# Reading the interface of a minibinder with a DUF3019 protein

The surface this binder covers is a group of short strands and loops, with hydrophobic and polar side chains side by side, leading into a tail rich in lysine and arginine. It belongs to a DUF3019 domain-containing protein from an unclassified Psychrosphaera. The binder is helical and 82 residues long. All structures here, and all gains, losses and ties in binding, are computed rather than measured.

Target sequence: MNRFALIVFLTCFVVNAYGVEKPNVLAISPEMCVTHIGKEHCQLEFNIKVEFQDVTDFCIVIDDPHFVDCFVQTDKLLKRYSLPLTESTYLQIKDKNDELLAAQLLSVAKIKAKKTRPRRNLGWVLF

Starting binder: DEEEEDKQILRKALQQAAESSMSEEQIEIILDNFLYGYWDSFKREEREEMIRLIEEILRYKEEQGASEEAISYLREVLRELQ

Co-folded model of the target and the binder:
């Protein structure tokens, strides 16, 4: 590769750094929920952690189900959500100009389990 | 096949439950299908790994101060699997 190719590469890197400010941290836990095939939706309850170098205006966005939660002048967020998912979908971090800053897949896993043993009805299942 | 896909889903979900703050409803769905759906079809080494993961879930829930009902359920599951 010649010196011209290196100059073009550095220029693209600098433009990307100034054009889009990405979060330092995007962590979602859990990022998966399990349900039986044929159920309409799977309730995913999760923690999300978002961190930026500097205070930022951003939104947490999911298209389906429709979900938007926006924050202003925030550099660190830790929050818990509960959402009904019908299929795997992306959780998106967007800026005030609706530009994508980061994304994470939220997974719905559907099982077909047909084999059943008698359940012992002890413990914690929903009061 | 469908059974192998379900078993892989349950293993992944159990691993994630042991590593995260998964809801009790989700943990119950995972464990009920694991215990009463596919338990007999797992190999011994797979069963041992899964028991360890359930023990990790129990430890995490004890540290969080979960209800006695939740702790009792997890202990009963472990007793039935062993």
């Amino acid at each position: 590769m010649n010196r011209f190719a290196l100059i073009v590469f550095l220029t693209c890197f600098v433009v990307n750094a100034y054009g889009v400010e990405k979060p330092n941290v995007l962590a979602i836990s859990p990022e998966m929920c399990v349900t039986h095939i044929g159920k309409e939706h799977c309730q995913l309850e999760f923690n999300i952690k978002v961190e930026f170098q500097d205070v930022t205006d951003f939104c947490i966005v999911i298209d389906d189900p429709h979900f938007v939660d926006c924050f202003v002048q925030t550099d660190k967020l830790l929050k818990r959500y509960s959402l009904p998912l019908t299929e795997s979908t992306y959780l998106q971090i967007k800026d005030k100009n609706d530009e994508l800053l980061a994304a994470q897949l939220l997974s719905v896993a559907k099982i077909k389990a047909k084999k059943t043993r008698p359940r012992r009805n002890l413990g914690w299942v929903l009061f | 096949d469908e059974e192998e896909e379900d078993k892989q889903i349950l293993r992944k979900a159990l691993q994630q439950a042991a590593e995260s703050s998964m809801s009790e409803e989700q943990i119950e769905i995972i464990l009920d299908n694991f215990l009463y759906g596919y338990w007999d079809s797992f190999k011994r080494e797979e069963r041992e790994e899964m028991i360890r993961l359930i023990e990790e879930i129990l430890r995490y829930k004890e540290e969080q101060g979960a209800s006695e009902e939740a702790i009792s359920y997890l202990r009963e599951v472990l007793r039935e699997l062993q």

Binder helix 1 lies against the target's Met32, Val34 and Ile111, and the following loop covers target Pro30. Helix 2 runs past target Val34 and His36 toward the tail, which helix 4 also touches. Mutations are always in the binder, and each mutant is compared with the baseline, the best design so far.

## Helix 1 and the loop over target Pro30

Against the baseline, Asp6Glu/Gln16Glu/Ser21Gly/Glu24Ala is predicted to bind far more weakly. Asp6 hydrogen-bonds to the backbone of target Lys112 and Ala113, whereas the longer Glu6 keeps only the first bond. Glu16 puts a negative charge beside target Glu31, probably a repulsive pairing, and Gly21 loses a backbone hydrogen bond to target Arg80. The whole binder shifts.

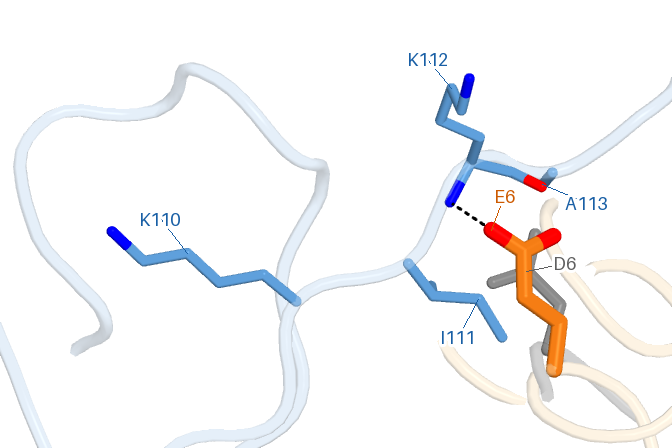
Asp6Glu near target Ile111, Lys112 and Ala113, with the old side chain gray, the new one orange and target residues blue. These views use one predicted model apiece and draw its polar contacts as dashes; the text goes by what most predictions agree on, which may be fewer bonds.

The Met22Lys/Tyr73His mutant's predicted grip is much looser than before. Met22 packs on target Pro30 and Tyr73, in helix 4, on target Gly123; neither replacement holds a steady contact. A charged lysine plausibly suits the nonpolar proline ring poorly, though either mutation could be responsible.

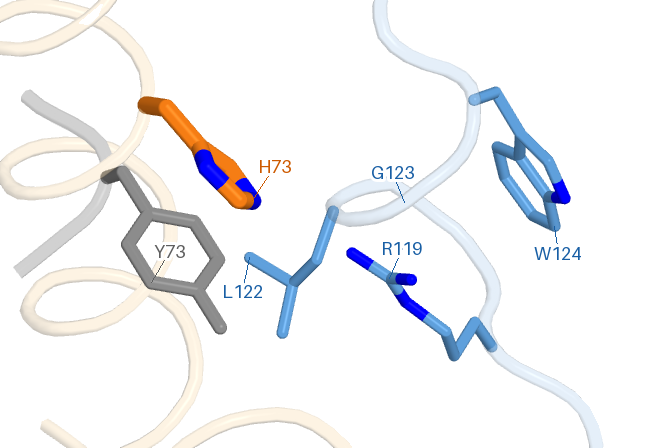
Tyr73His near target Leu122, Gly123 and Trp124.

Swapped into the baseline, Met22Ile/Ser23Asn/Ala70Trp/Glu76Asp sharply impairs modelled binding. Ile22 still touches target Pro30, and Asn23 adds a hydrogen bond to target Glu45. However, the shorter Asp76 leaves target Leu122, and packing on target Pro30, Met32 and Val34 thins elsewhere. Branched isoleucine may fit this loop less well than flexible methionine.

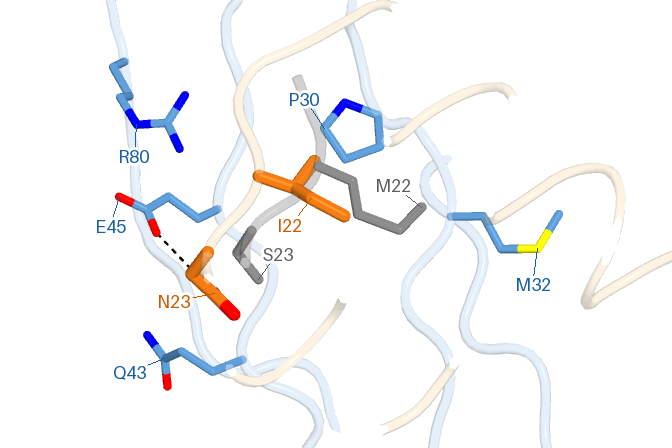
Ser23Asn and Met22Ile near target Pro30, Met32 and Glu45.

With Asp6Glu/Gly37Lys, the target is expected to find the binder a far looser partner. Glu6 only grazes target Ile111 and Lys112, losing aspartate's hydrogen bonds, and binder Ile9 comes away from target Val34 and Ile111. Lys37 brings positive charge toward an already basic stretch. Both Glu6 mutants fare badly, suggesting that position 6 has little room.

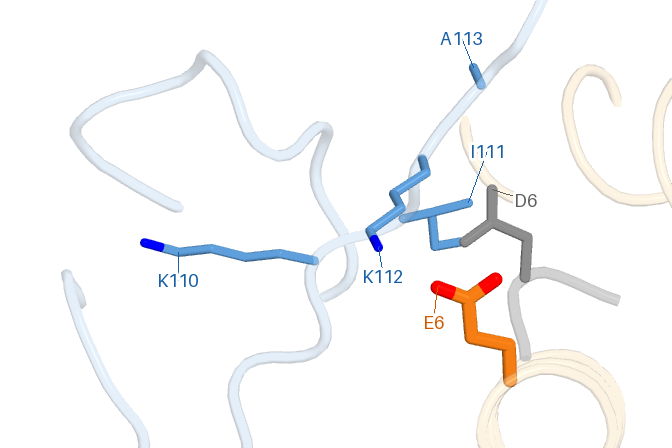
Asp6Glu near target Lys110, Ile111, Lys112 and Ala113.

## Helix 2 and its neighbours along the strands

Carrying Ala13Gly/Asn33Tyr/Leu74Val/Glu80Trp, the binder is predicted to attach about as firmly as before. Tyr33 trades a hydrogen bond to target His36 for packing on it and on target Lys115, while Gly13 retains little contact with target Met32. Trp80 gives up a salt bridge to target Arg120 and rests on Arg119 instead. Gains and losses may cancel.

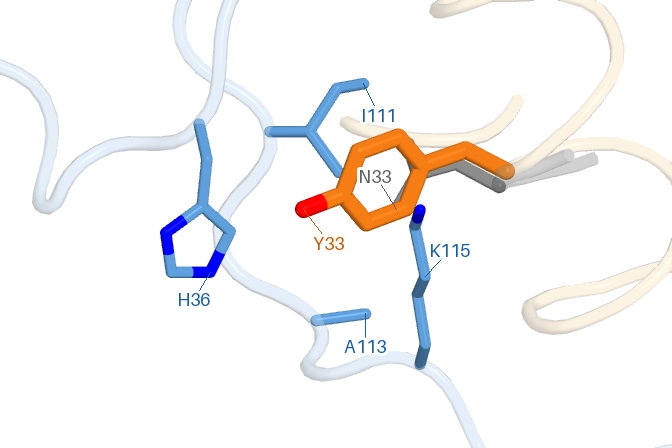
Asn33Tyr near target His36, Ile111 and Lys115.

Compared with the baseline, Ser21Asp/Leu35Arg binds more tightly in the prediction. Asp21 keeps the loop's backbone hydrogen bond to target Arg80 and places a complementary charge nearby. Arg35 loses leucine's backbone bond to target Arg117. Elsewhere, binder Leu10 gains packing on target Ile111, and binder Ile29 on target Val34 and His36. The aspartate is the likelier contributor, but it is not tested alone. This mutant becomes the baseline.

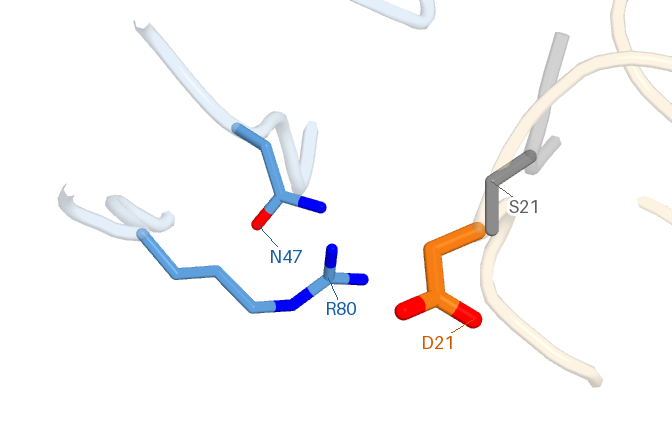
Ser21Asp near target Asn47 and Arg80.

The Ile29Phe/Glu80Asp mutant's computed grip is tighter than before. Ile29 touches target Val34 and His36; the broader phenylalanine ring also reaches Thr35 and Ile111, plausibly covering more nonpolar surface. Asp80 forms a salt bridge with target Arg117, where Glu80 has no steady partner in the baseline. Either could help, and both are carried forward.

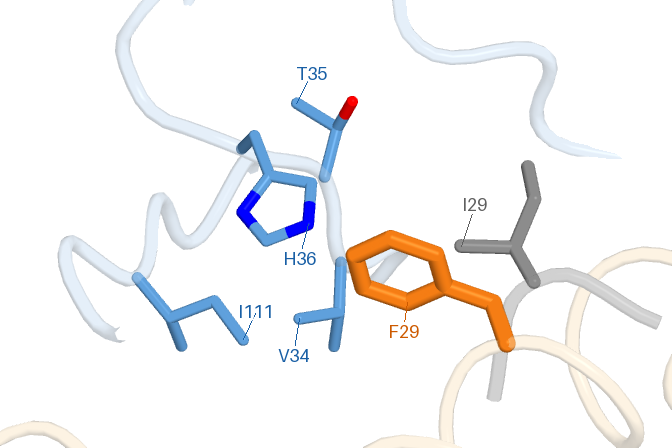
Ile29Phe near target Val34, Thr35, His36 and Ile111.

Introducing Met22Arg/Leu81Tyr greatly weakens predicted binding. Arg22 still packs on target Pro30 and adds a hydrogen bond to the backbone of target Met32, but binder Ala13, Gln16 and Ser20 each lose a contact in this region. Position 81 makes no steady target contact with either residue. With lysine, isoleucine and arginine all appearing in poor mutants, methionine's particular shape seems to matter.

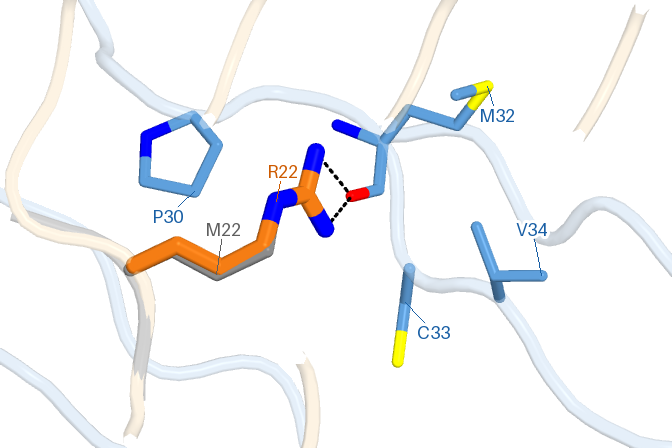
Met22Arg near target Pro30, Met32, Cys33 and Val34.

## The side facing the target's tail

If Glu24Ala/Glu28Gln/Asn33Thr/Glu45Asp is built in, the target should, by prediction, find an essentially unchanged partner. In helix 2, Ala24 exchanges a hydrogen bond to target Trp124 for packing on Leu126 and Phe127. Gln28 drops a salt bridge to target Arg119 and bonds to the Trp124 backbone. Thr33 only brushes target Ile111, and binder position 45 stays off the target. The tail's contacts appear readily interchangeable.

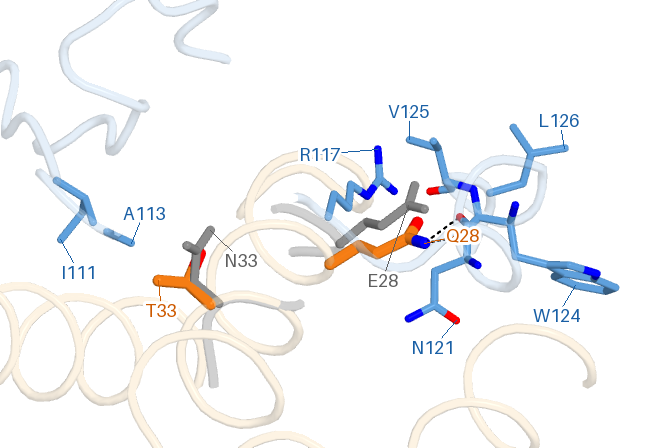
Glu28Gln and Asn33Thr near target Ile111, Ala113, Trp124 and Val125.

Carrying Glu24Phe/Glu25Gly, the binder is modelled to attach with about equal firmness. Glu24's contacts with target Trp124 disappear, as does Glu25's packing on target Val125, and nothing replaces them. The end of the tail probably contributes little.

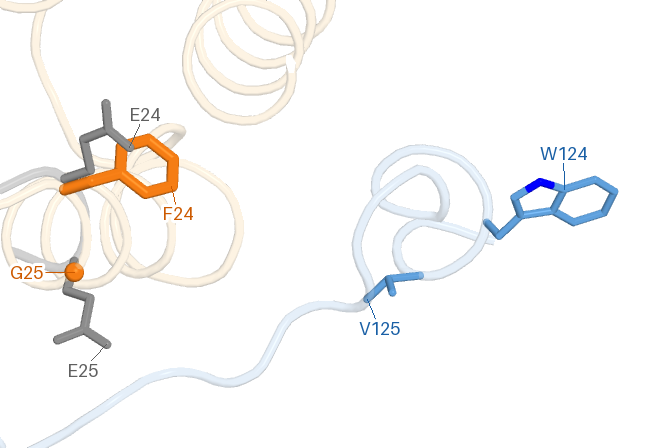
Glu24Phe and Glu25Gly near target Trp124 and Val125.

Set against the baseline, Asp6Ser/Glu24Phe/Tyr36Asp/Lys61Val is predicted to bind more tightly. The small Ser6 keeps the packing on target Ile111 and the bond to the Lys112 backbone. Tyr36 lies along target residues 116 to 120, whereas Asp36 touches only Thr116, though its charge may suit the basic surroundings. Phe24 and Val61 make no steady contact. Meanwhile, binder Gln16 gains a hydrogen bond to the target's Met32 backbone, and Asn33 one to target His36. No single mutation can be credited, and all four enter the baseline.

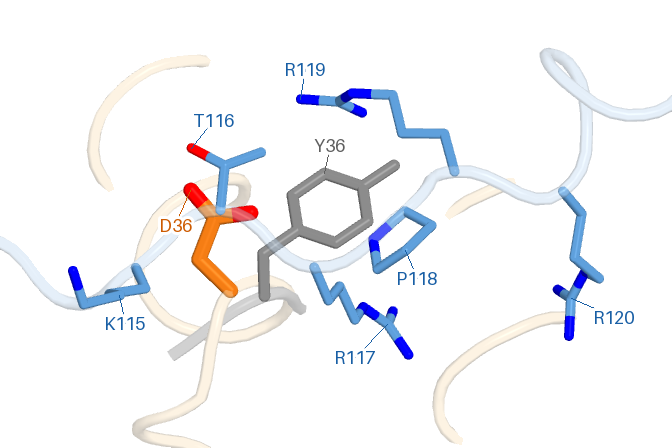
Tyr36Asp near target Thr116, Arg117, Pro118, Arg119 and Arg120.

## Around target Val34 and Ile111

The Ser6Leu/Glu19Leu/Phe29Leu/Asp80Glu mutant's expected grip is far looser than before. Leu6 cannot make serine's hydrogen bond to the target's Lys112 backbone, and Leu29 no longer reaches target Ile111. Binder Ile9 also loses target Val34 and Ile111, while positions 19 and 80 have little contact to lose. A bulkier residue at 6 and a smaller one at 29 may together unsettle this patch.

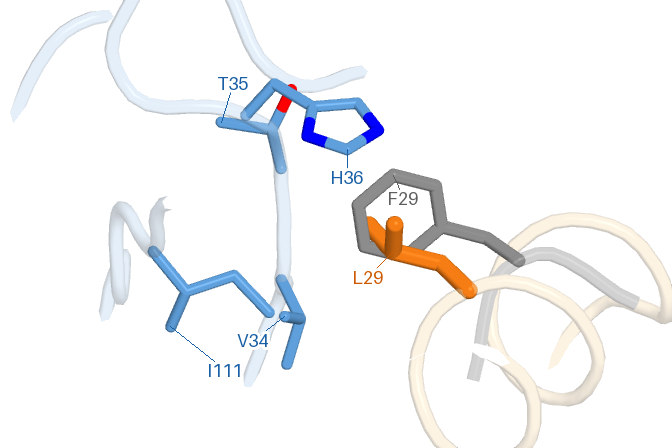
Phe29Leu near target Val34, Thr35, His36 and Ile111.

Placed in the baseline, Ile9Lys/Leu10Asp severely impairs predicted binding, leaving no reliable bound arrangement. In helix 1, Ile9 packs on target Val34, Ala109 and Ile111, and Leu10 on Ile111. New contacts cannot be read, but burying two charges against these nonpolar side chains would probably be costly.

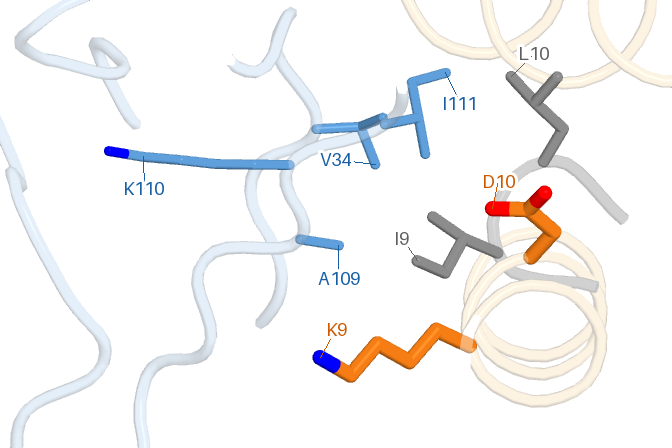
Ile9Lys and Leu10Asp near target Val34, Ala109 and Ile111.

## The strand edge and the loops

Given Ser23Arg/Gln26Met/Arg35Tyr/Tyr38Asp, the binder is computed to be a much looser partner for the target. Gln26, early in helix 2, packs on target Cys33 and hydrogen-bonds to the Val34 backbone; methionine lacks the amide for that bond. Asp38 loses tyrosine's contacts with target Lys112 and Lys114, and the binder shifts. Arg23's new salt bridge to target Glu45 and Tyr35's packing on target Arg120 evidently do not compensate.

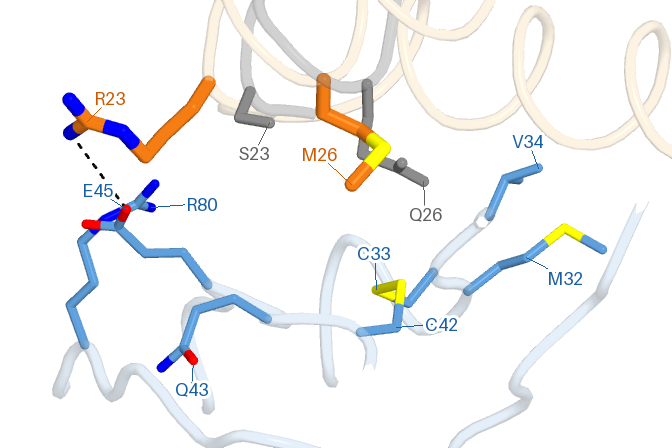
Gln26Met and Ser23Arg near target Cys33, Val34, Gln43 and Glu45.

Carrying Ser6Gly/Ser23Gly, the binder is expected to attach about as firmly. Gly6 loses the bond to the target's Lys112 backbone, and Gly23 most of the contact with target Glu45. Binder Glu2, Asp36 and Gly37 pick up polar contacts with the start of the tail. Neither serine looks essential, so at position 6 size may matter more than hydrogen bonding.

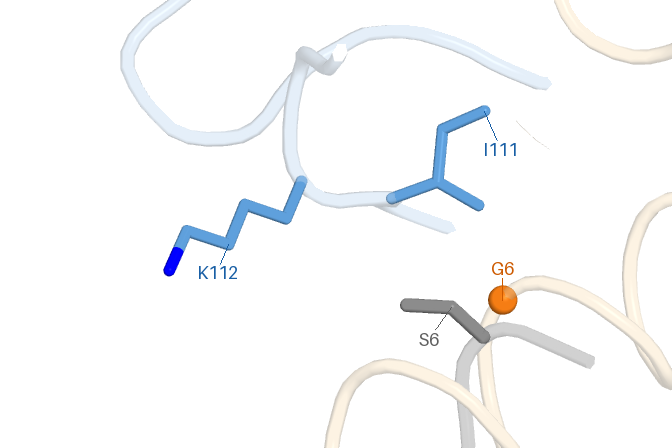
Ser6Gly near target Ile111 and Lys112.

Relative to the baseline, Glu2Tyr/Ser6Gly/Gln26Ile/Asp80Trp is predicted to bind far more weakly. Tyr2 loses contact with target Ile37, and Ile26 loses both target Cys33 and the bond to the Val34 backbone. The binder shifts, and its Asp21 no longer pairs with target Arg80. Since Gly6 and Trp80 each appear in an earlier tie, and both replacements of Gln26 accompany a shift, the glutamine is the leading suspect.

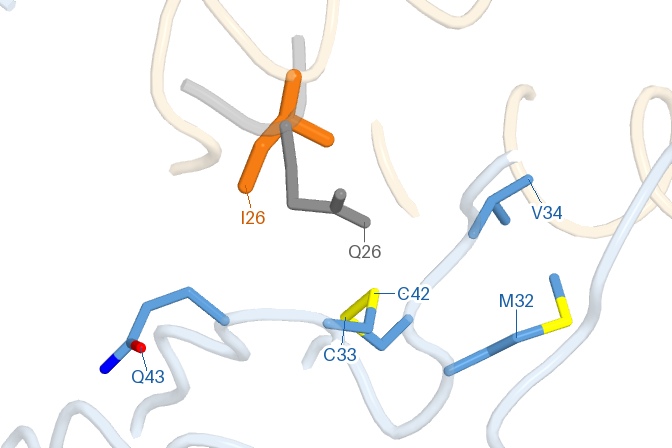
Gln26Ile near target Met32, Cys33 and Val34.

## What this target wants

The best design combines Asp6Ser/Ser21Asp/Glu24Phe/Ile29Phe/Leu35Arg/Tyr36Asp/Lys61Val/Glu80Asp. It is predicted to bind far better than the starting binder, with a confidently modelled interface.

Final binder: DEEEESKQILRKALQQAAESDMSFEQIEFILDNFRDGYWDSFKREEREEMIRLIEEILRYVEEQGASEEAISYLREVLRDLQ

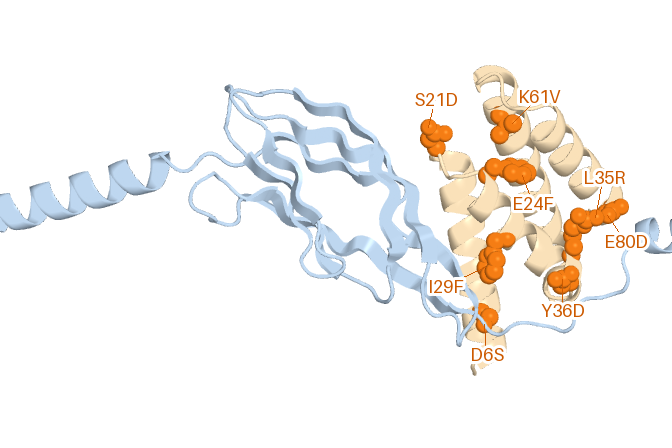
The final complex, with the target pale blue, the binder pale orange and side chains that differ from the start shown as orange spheres.

Because mutations come in groups, the lessons for single positions are inferences. The predictions favor a hydrophobic centre, with binder Ile9, Leu10 and the aromatic Phe29 covering target Val34 and Ile111, and Met22 on target Pro30. Around it they favor neutral amides that bond to the target's backbone, Gln16 to Glu31 and Met32 and Gln26 to Val34, along with an acidic residue at binder position 21 facing target Arg80.

Binder position 6 seems best kept small, while positions 24, 25, 28 and 33 tolerate change, and contacts with the far end of the tail look dispensable. The predictions argue against charges in the hydrophobic centre, glutamate or leucine at 6, an acid at 16, and giving up Met22 or Gln26.